Designing a minibinder against a Roseibium album protease inhibitor

The target is an AprI/Inh family metalloprotease inhibitor from Roseibium album, or possibly one domain of it. All structures and outcomes here are computed predictions, and none comes from an experiment.

Target sequence: MERGIPGEWNLKATDSVLSCRVKVSGKKQDREGRATGFGCIGLDNFLMVERWKREKGRVEFFRFADDRPVARVYRVSRDEFQGELLPSGREIVLKVAIRTR

Starting binder, 84 residues: QDVAKKTKDGLTYNMNELKDLFERMKSMESEIKRFFKKHGVIFDEKKLTLTFPKSEIKGKSETEFDNKLEIILKKVFRKFLKRQ

The two are predicted to dock like this:
């Protein structure tokens, strides 16, 4: 069973060392909810991320008070999505965050 | 590519990627400028930049200010973007 989108993820820009932590809120079966970024300055409009929506394998992220997505990603494996920041088109990868104890 | 630039005035962030949000709040520009100043940040509305003055950045890492600015920006947008 594939991993739902809620959880903690690392979003990385493939053209640089820039990355941030993204907390996606909700339950496994949810199709939308809140998202929060930490350390996302420098990742274009994703800095202001506040919401997410899922449509099958496509996940979009949104700023508050704006219906235009700031990122769009597609699942490529259980623990990974790939896509782009919007509108710039900068390539990104969203990988599940590995918790350390 | 650089998020912030050190200048003679301090540590400056260019906000052009968020220009559309600042334009939506243009009618409250004076209140926004005062809000930023309260948090130790100088807003230059013509250049669309945010600057931490030298006195605020002395002896601290730039990563600390990335985090501070992220928080301040979210507060500003939540407070002043009142659209449904």
């Amino acid at each position: 069973m594939e991993r739902g989108i809620p959880g903690e993820w690392n979003l990385k820009a493939t053209d640089s060392v820039l990355s941030c932590r993204v907390k996606v809120s909700g339950k496994k079966q949810d199709r939308e909810g809140r998202a929060t970024g930490f350390g996302c300055i420098g990742l274009d409009n994703f800095l202001m991320v506040e919401r997410w929506k899922r449509e099958k394998g496509r996940v979009e992220f949104f700023r508050f008070a704006d219906d235009r997505p700031v990122a769009r990603v597609y699942r490529v494996s259980r623990d990974e999505f790939q896509g782009e920041l919007l509108p710039s088109g900068r390539e990104i990868v969203l990988k599940v965050a590995i918790r350390t104890r | 590519q650089d998020v912030a630039k050190k200048t003679k005035d301090g540590l400056t962030y260019n906000m052009n990627e968020l220009k559309d949000l600042f334009e939506r709040m243009k009618s409250m520009e004076s209140e926004i400028k005062r809000f930023f100043k309260k948090h130790g940040v100088i807003f230059d509305e013509k250049k669309l930049t945010l600057t931490f003055p030298k006195s605020e950045i002395k002896g601290k890492s730039e990563t600390e200010f990335d985090n501070k600015l992220e928080i301040i920006l979210k507060k500003v947008f939540r407070k002043f973007l009142k659209r449904q």

The binder lays its third helix across the target. From this helix, Asp66 and Leu69 rest on target Ile41, Lys74 and Phe77 rest on target Met48, and Arg78 forms a salt bridge with target Glu50. Binder Glu70 hydrogen-bonds to the backbone of target Gly39 and Cys40, as Lys74 does to that of Gly37. On the binder's first helix, Asp20 pairs with target Arg63 and Arg68, and Arg24 with target Asp66. Nearby, binder Leu18 lies against target Met48.

Each candidate is made from, and compared with, the best design so far, called the reference. All substitutions are in the binder.

1. L18A+L69A+E70S underperforms by a wide margin in silico. In the reference, binder Leu18 covers target Met48, Leu69 covers target Ile41, and Glu70 bonds to the target backbone. All the replacements are shorter and probably cannot reach those partners, but the candidate has no reliable pose in which to check.

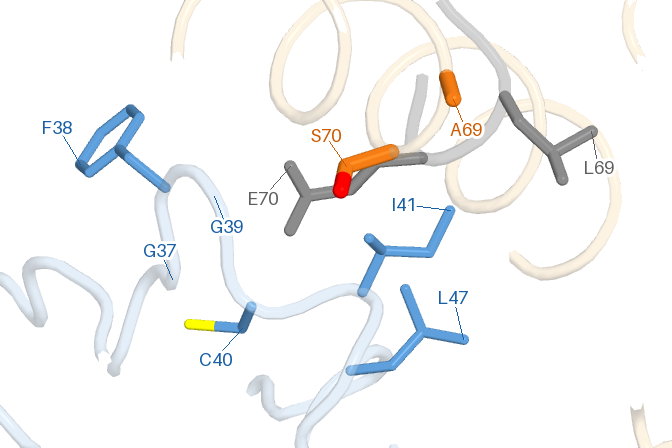
E70S and L69A near target Gly39, Cys40, Ile41 and Leu47, with old side chains in gray, new ones in orange and target residues in blue. In every panel, a dashed line is a polar contact in that particular model; a bond that most other predictions lack is treated as absent in the text.

2. With L21I+K74D+F77Y, predicted binding is much weaker. Binder Leu21 normally leans on target Arg63, and Lys74 and Phe77 on target Met48. Aspartate cannot mimic lysine's long chain or donate its hydrogen bond to target Gly37, while tyrosine adds a hydroxyl to a greasy contact. Either could matter, though the placement is too uncertain to tell.

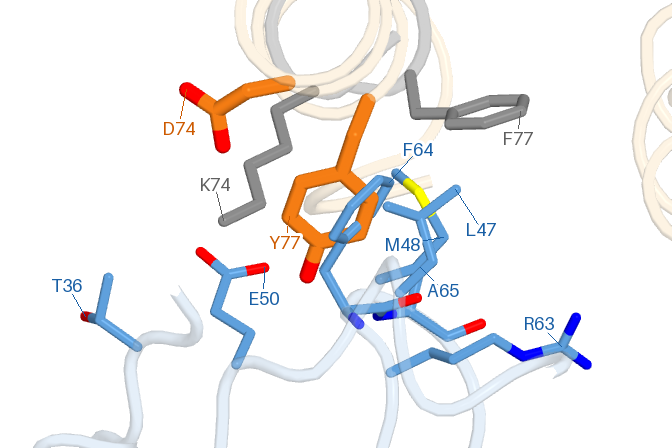
F77Y and K74D overlaid on the reference pose, near target Leu47, Met48, Glu50 and Phe64.

3. L18E+L21A+L73E is predicted to destabilize the complex severely. The binder gives up leucines that contact target Met48 (position 18), contact target Arg63 (21) and graze target Leu47 and Met48 (73). No trustworthy pose emerges, plausibly because charged groups replace hydrocarbon beside a nonpolar surface.

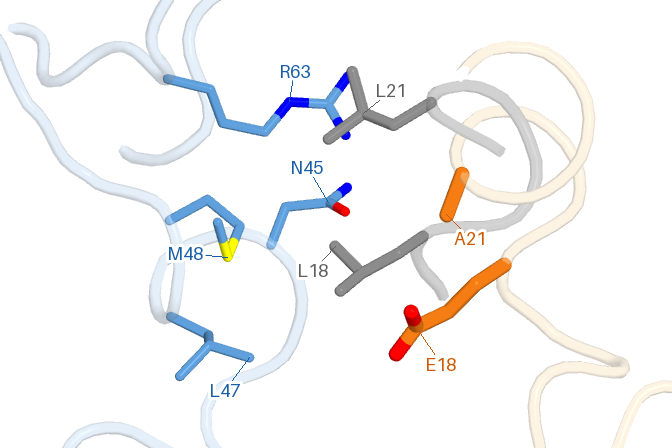
L18E and L21A overlaid on the reference pose, near target Leu47, Met48 and Arg63.

4. E17G+D20E+R83K outperforms the starting design in silico and becomes the reference. Binder Glu17 had sat near the like-charged target Asp44, which glycine merely brushes. Glu20 keeps the salt bridges to target Arg63 and Arg68 without lying close to target Asp66, and position 83 makes no lasting contact either way. Elsewhere, binder Leu18 gains contact with target Asp44 and Leu73 with target Leu47, while Val3 leaves target Ile41 and Arg24 loses its bond to the backbone of target Ala65. Reduced charge repulsion is a reasonable explanation, but no substitution is isolated.

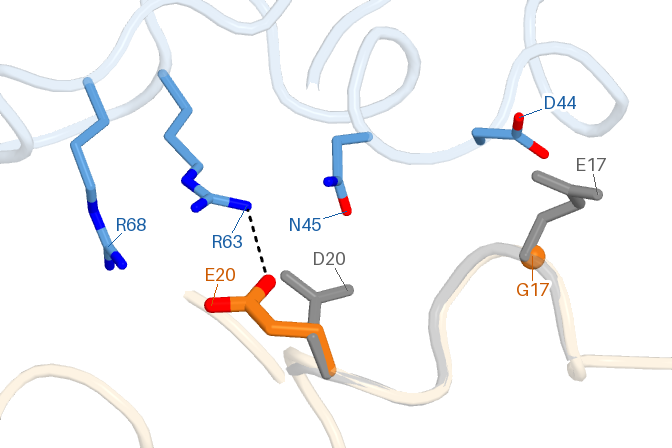
D20E and E17G near target Asp44, Asn45, Arg63 and Arg68, with the old binder overlaid on the new pose.

5. L21P is predicted to stabilize the complex greatly, and the new reference carries it. Where leucine leaned on target Arg63, proline sits against target Met48, a natural partner for its nonpolar ring. Binder Phe77 adds contacts with target Leu47 and Phe64, and Val3 reaches target Leu18, although Lys82 leaves target Phe64. Proline is often tolerated in the first turn of a helix, and here its compact, rigid shape may help the neighboring surfaces fit together.

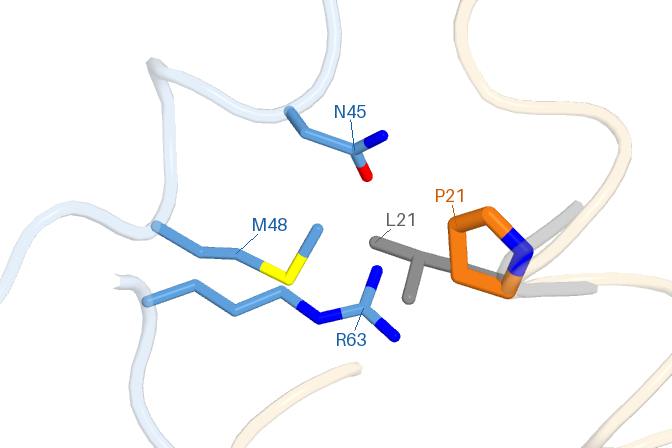
L21P beside target Asn45, Met48 and Arg63.

6. V3P leaves predicted binding essentially unchanged, so the reference stays. Valine touches target Leu18 and Gly42, whereas proline keeps only Leu18. Either small nonpolar side chain seems adequate here.

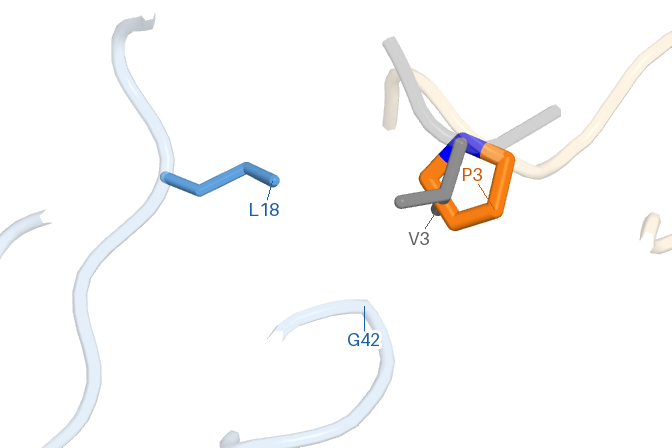
V3P beside target Leu18 and Gly42.

7. Q1E+L18Y+F77L markedly underperforms in silico. Binder Tyr18 retains leucine's contact with target Asp44, reaches Leu47 and hydrogen-bonds to the backbone of Ile41. However, binder Leu77 misses target Leu47, which phenylalanine reached, and binder Tyr13 and Asp66 come off target Ile41. Position 1 only skims the target before and after. The lost packing may outweigh the new hydrogen bond.

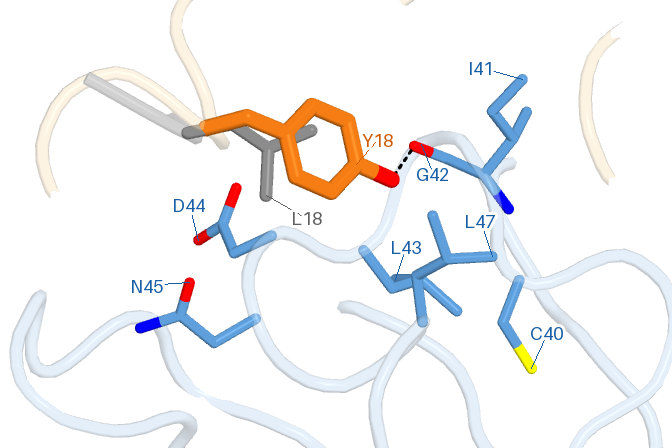
L18Y among target Ile41, Asp44, Asn45 and Leu47.

8. Predicted binding falls sharply with L18D+L81Y+K83E, and no dependable pose is found. In the reference, binder Leu18 lies on target Asp44, so an aspartate there would probably be repelled. Binder Leu81 and Lys83 both touch target Ala65, and the added bulk and reversed charge could disturb that edge too.

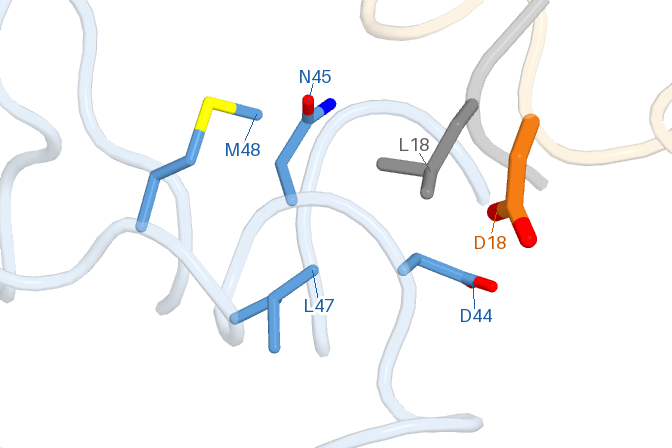
L18D overlaid on the reference pose, near target Asp44, Asn45, Leu47 and Met48.

9. Y13F+E20Y+K74E is predicted to destabilize the complex strongly, leaving its arrangement unresolved. Phenylalanine could in principle keep binder Tyr13's contact with target Ile41. The other substitutions look more disruptive: tyrosine cannot form Glu20's salt bridge with target Arg63, and glutamate cannot donate Lys74's hydrogen bond to target Gly37.

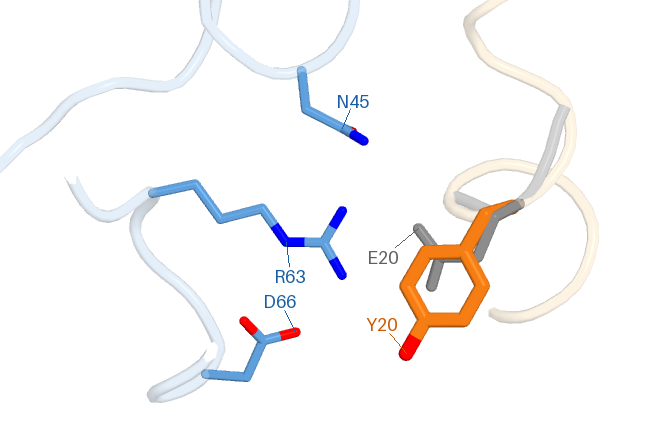
E20Y overlaid on the reference pose, near target Asn45, Arg63 and Asp66.

10. S30P performs about as well as the reference in silico and is not kept. Neither serine nor proline at this site in the binder's second helix makes steady contact with the target. Binder Val3 slips off target Leu18 at no evident cost.

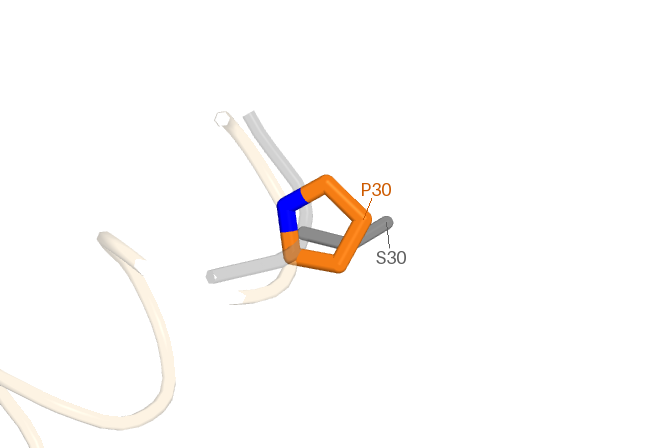
S30P, with no target residue near enough to be drawn.

11. For P21A+L73F+F77M, predicted binding is far weaker. These positions form much of the binder's nonpolar face: Pro21 meets target Met48, Leu73 meets target Ile41 and Leu47, and Phe77 spans target Leu47, Met48 and Phe64. The replacements are also nonpolar, yet no credible pose results, suggesting that shape matters as well as hydrophobicity.

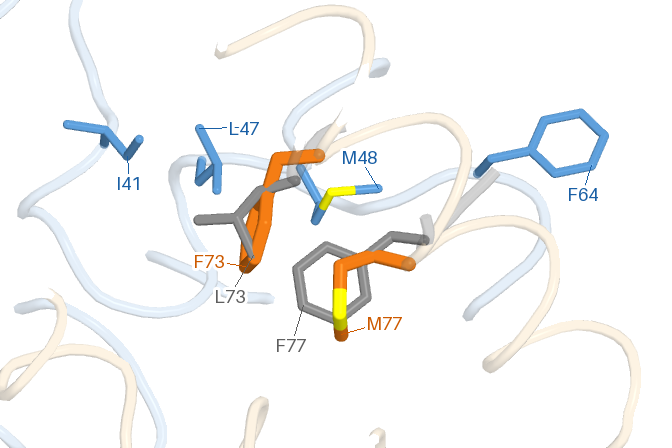
F77M and L73F near target Ile41, Leu47, Met48 and Phe64.

12. Q1L+G17L+R78H falls far short of the reference in silico, with no well-defined placement. Binder Gln1 hardly touches target Ser16. Leucine at 17 could crowd target Asp44 and Asn45 or strain the binder's loop. Histidine, shorter than arginine and mostly uncharged, is unlikely to reproduce Arg78's salt bridge to target Glu50 and contact with Phe64.

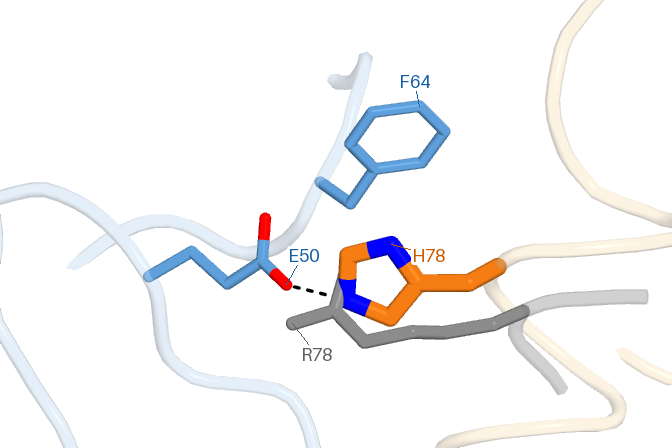
R78H beside target Glu50 and Phe64.

13. E70I+F77I+K83Y is predicted to destabilize the complex considerably. Binder Ile70 touches target Ile41 and Leu47, but its side chain cannot make glutamate's hydrogen bonds to the backbone of Gly39 and Cys40. Ile77 holds target Met48 while losing Leu47 and Phe64, and Tyr83 gives up lysine's contact with target Ala65. Binder Asp66 and Leu73 also leave target Ile41. Extra hydrophobicity at 70 does not appear to repay these losses.

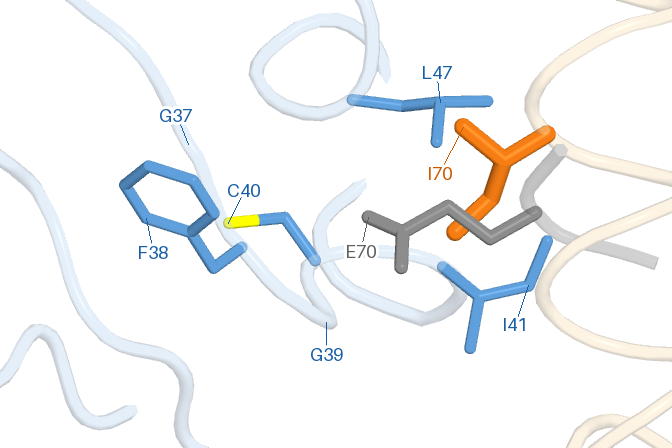
E70I beside target Gly39, Cys40, Ile41 and Leu47.

14. K75E has little effect on predicted binding, and the reference stands. Although position 75 is on the binder's third helix, neither lysine nor glutamate engages the target, which probably explains why a charge reversal is tolerated. Binder Asp66 loses contact with target Ile41 without apparent penalty.

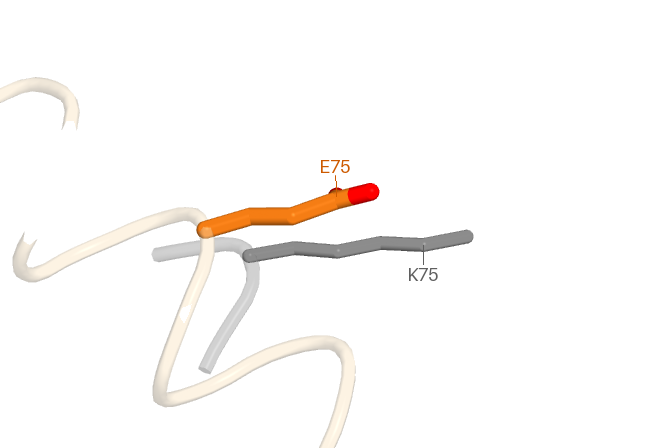
K75E, with no target residue within drawing range.

15. L73E makes predicted binding drastically weaker. Binder Leu73 lies against target Ile41 and Leu47, and with glutamate there the complex has no convincing pose. The likely reason is the cost of taking a carboxylate out of water and placing it among nonpolar side chains. This substitution may also have contributed to the outcome of candidate 3.

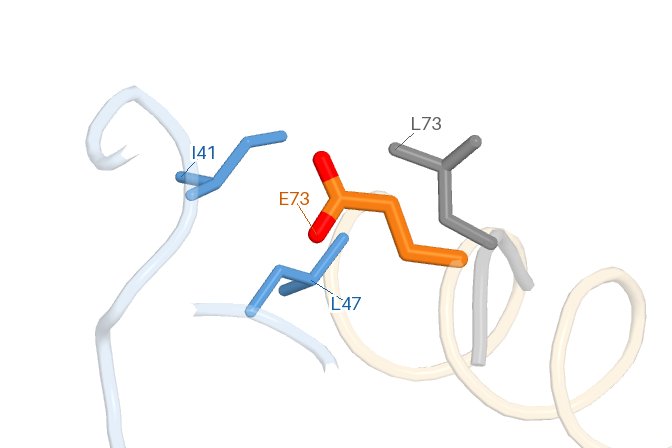
L73E overlaid on the reference pose, near target Ile41 and Leu47.

16. E20D+P21L+V76F underperforms badly in silico. Binder Asp20 hydrogen-bonds to target Asn45 in place of glutamate's salt bridge to Arg63, and Leu21 returns from target Met48 to Arg63. Binder Lys74 and Phe77 both lose target Leu47, while position 76 stays out of contact. The pattern agrees with candidate 5, though the other substitutions may share responsibility.

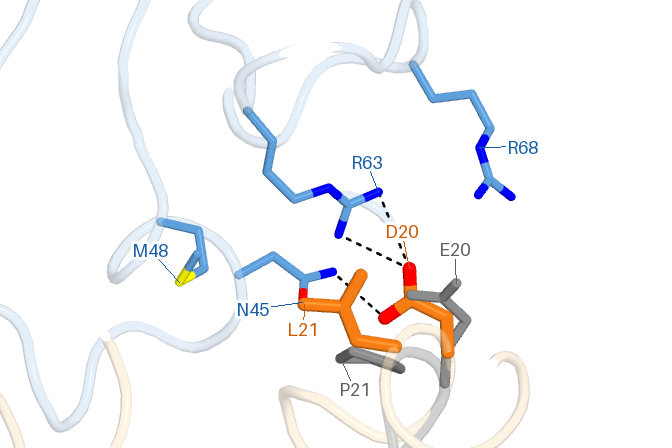
E20D and P21L near target Asn45, Met48, Arg63 and Arg68.

17. D2H+V3P+F65L is predicted to stabilize the complex and takes over as the reference. Binder Asp2 had no steady partner, but His2 settles on target Leu18, which Pro3 also touches while giving up valine's contact with Gly42. Position 65 remains off the interface. Since V3P alone was neutral, the histidine is a plausible contributor, but an indirect effect of F65L or of the combination cannot be excluded.

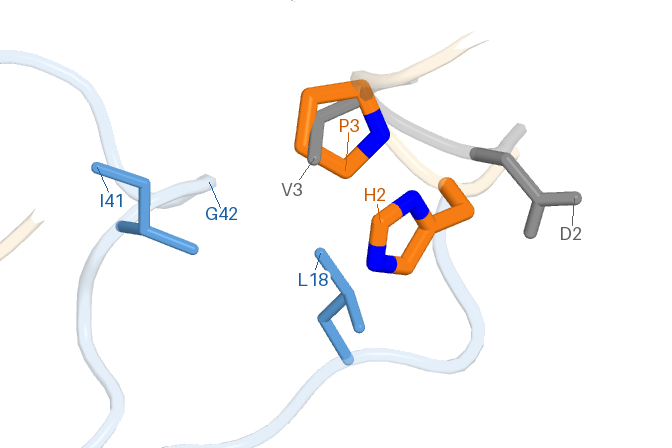
V3P and D2H near target Leu18, Ile41 and Gly42.

18. With E20A+R24I+R78L, predicted binding is much weaker and the pose uncertain. Alanine removes binder Glu20's salt bridges to target Arg63 and Arg68. Isoleucine removes Arg24's bridge to target Asp66, along with its unfavorable proximity to those arginines, and leucine alters Arg78's contact with target Phe64. Losing the charge pairs probably costs more than the relieved repulsion returns.

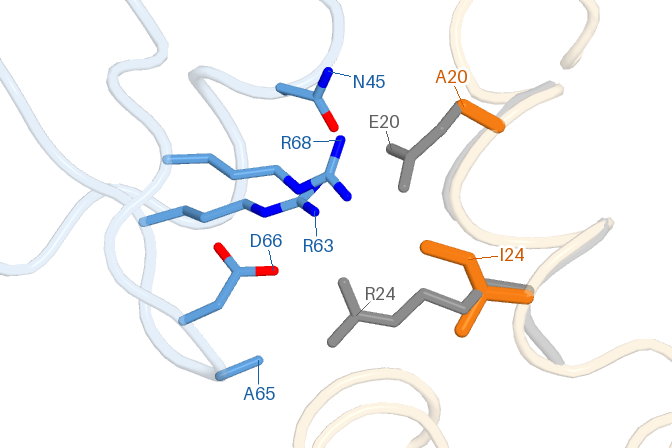
R24I and E20A overlaid on the reference pose, near target Arg63, Asp66 and Arg68.

The best design overall is candidate 17, which carries D2H+V3P+E17G+D20E+L21P+F65L+R83K. It far outperforms the starting design in silico, and its interface is predicted with confidence.

Final sequence: QHPAKKTKDGLTYNMNGLKEPFERMKSMESEIKRFFKKHGVIFDEKKLTLTFPKSEIKGKSETELDNKLEIILKKVFRKFLKKQ

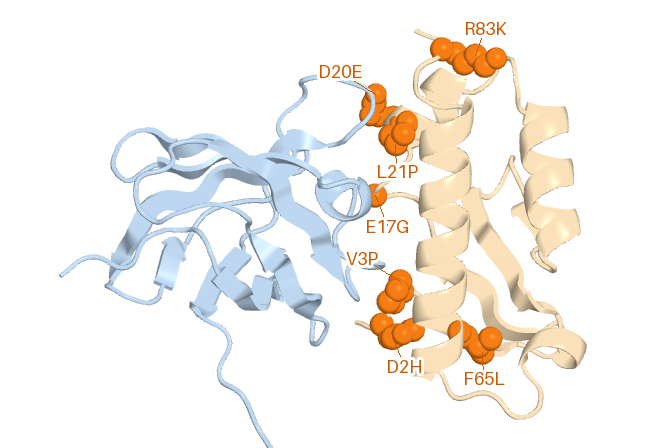
The final complex, with the target in pale blue, the binder in pale orange and side chains that differ from the start as orange spheres.

Against this target, the predictions favor a closely fitted nonpolar face over target Ile41, Leu47, Met48 and Phe64. The binder supplies it with leucines at 69 and 73, phenylalanine at 77 and proline at 21. The clearest evidence, from single substitutions, is for proline over leucine at 21 and against glutamate at 73. The remaining preferences rest on contacts and combined substitutions.

Around that face, the predictions favor binder Glu70 and Lys74 to bond with the target backbone at Gly37, Gly39 and Cys40, Glu20 to pair with target Arg63 and Arg68, and Arg24 to pair with target Asp66. At the edges, binder Leu18 covers target Asp44 and Asn45 next to a small, uncharged Gly17, Arg78 and Leu81 rest on target Phe64 and Ala65, and His2 and Pro3 meet target Leu18. Binder positions 30 and 75 tolerate the changes tried. The computed results argue against acidic residues near target Asp44, charge within the nonpolar face, smaller replacements for binder Phe77, and trading the backbone hydrogen bonds or salt bridges for more hydrophobic bulk.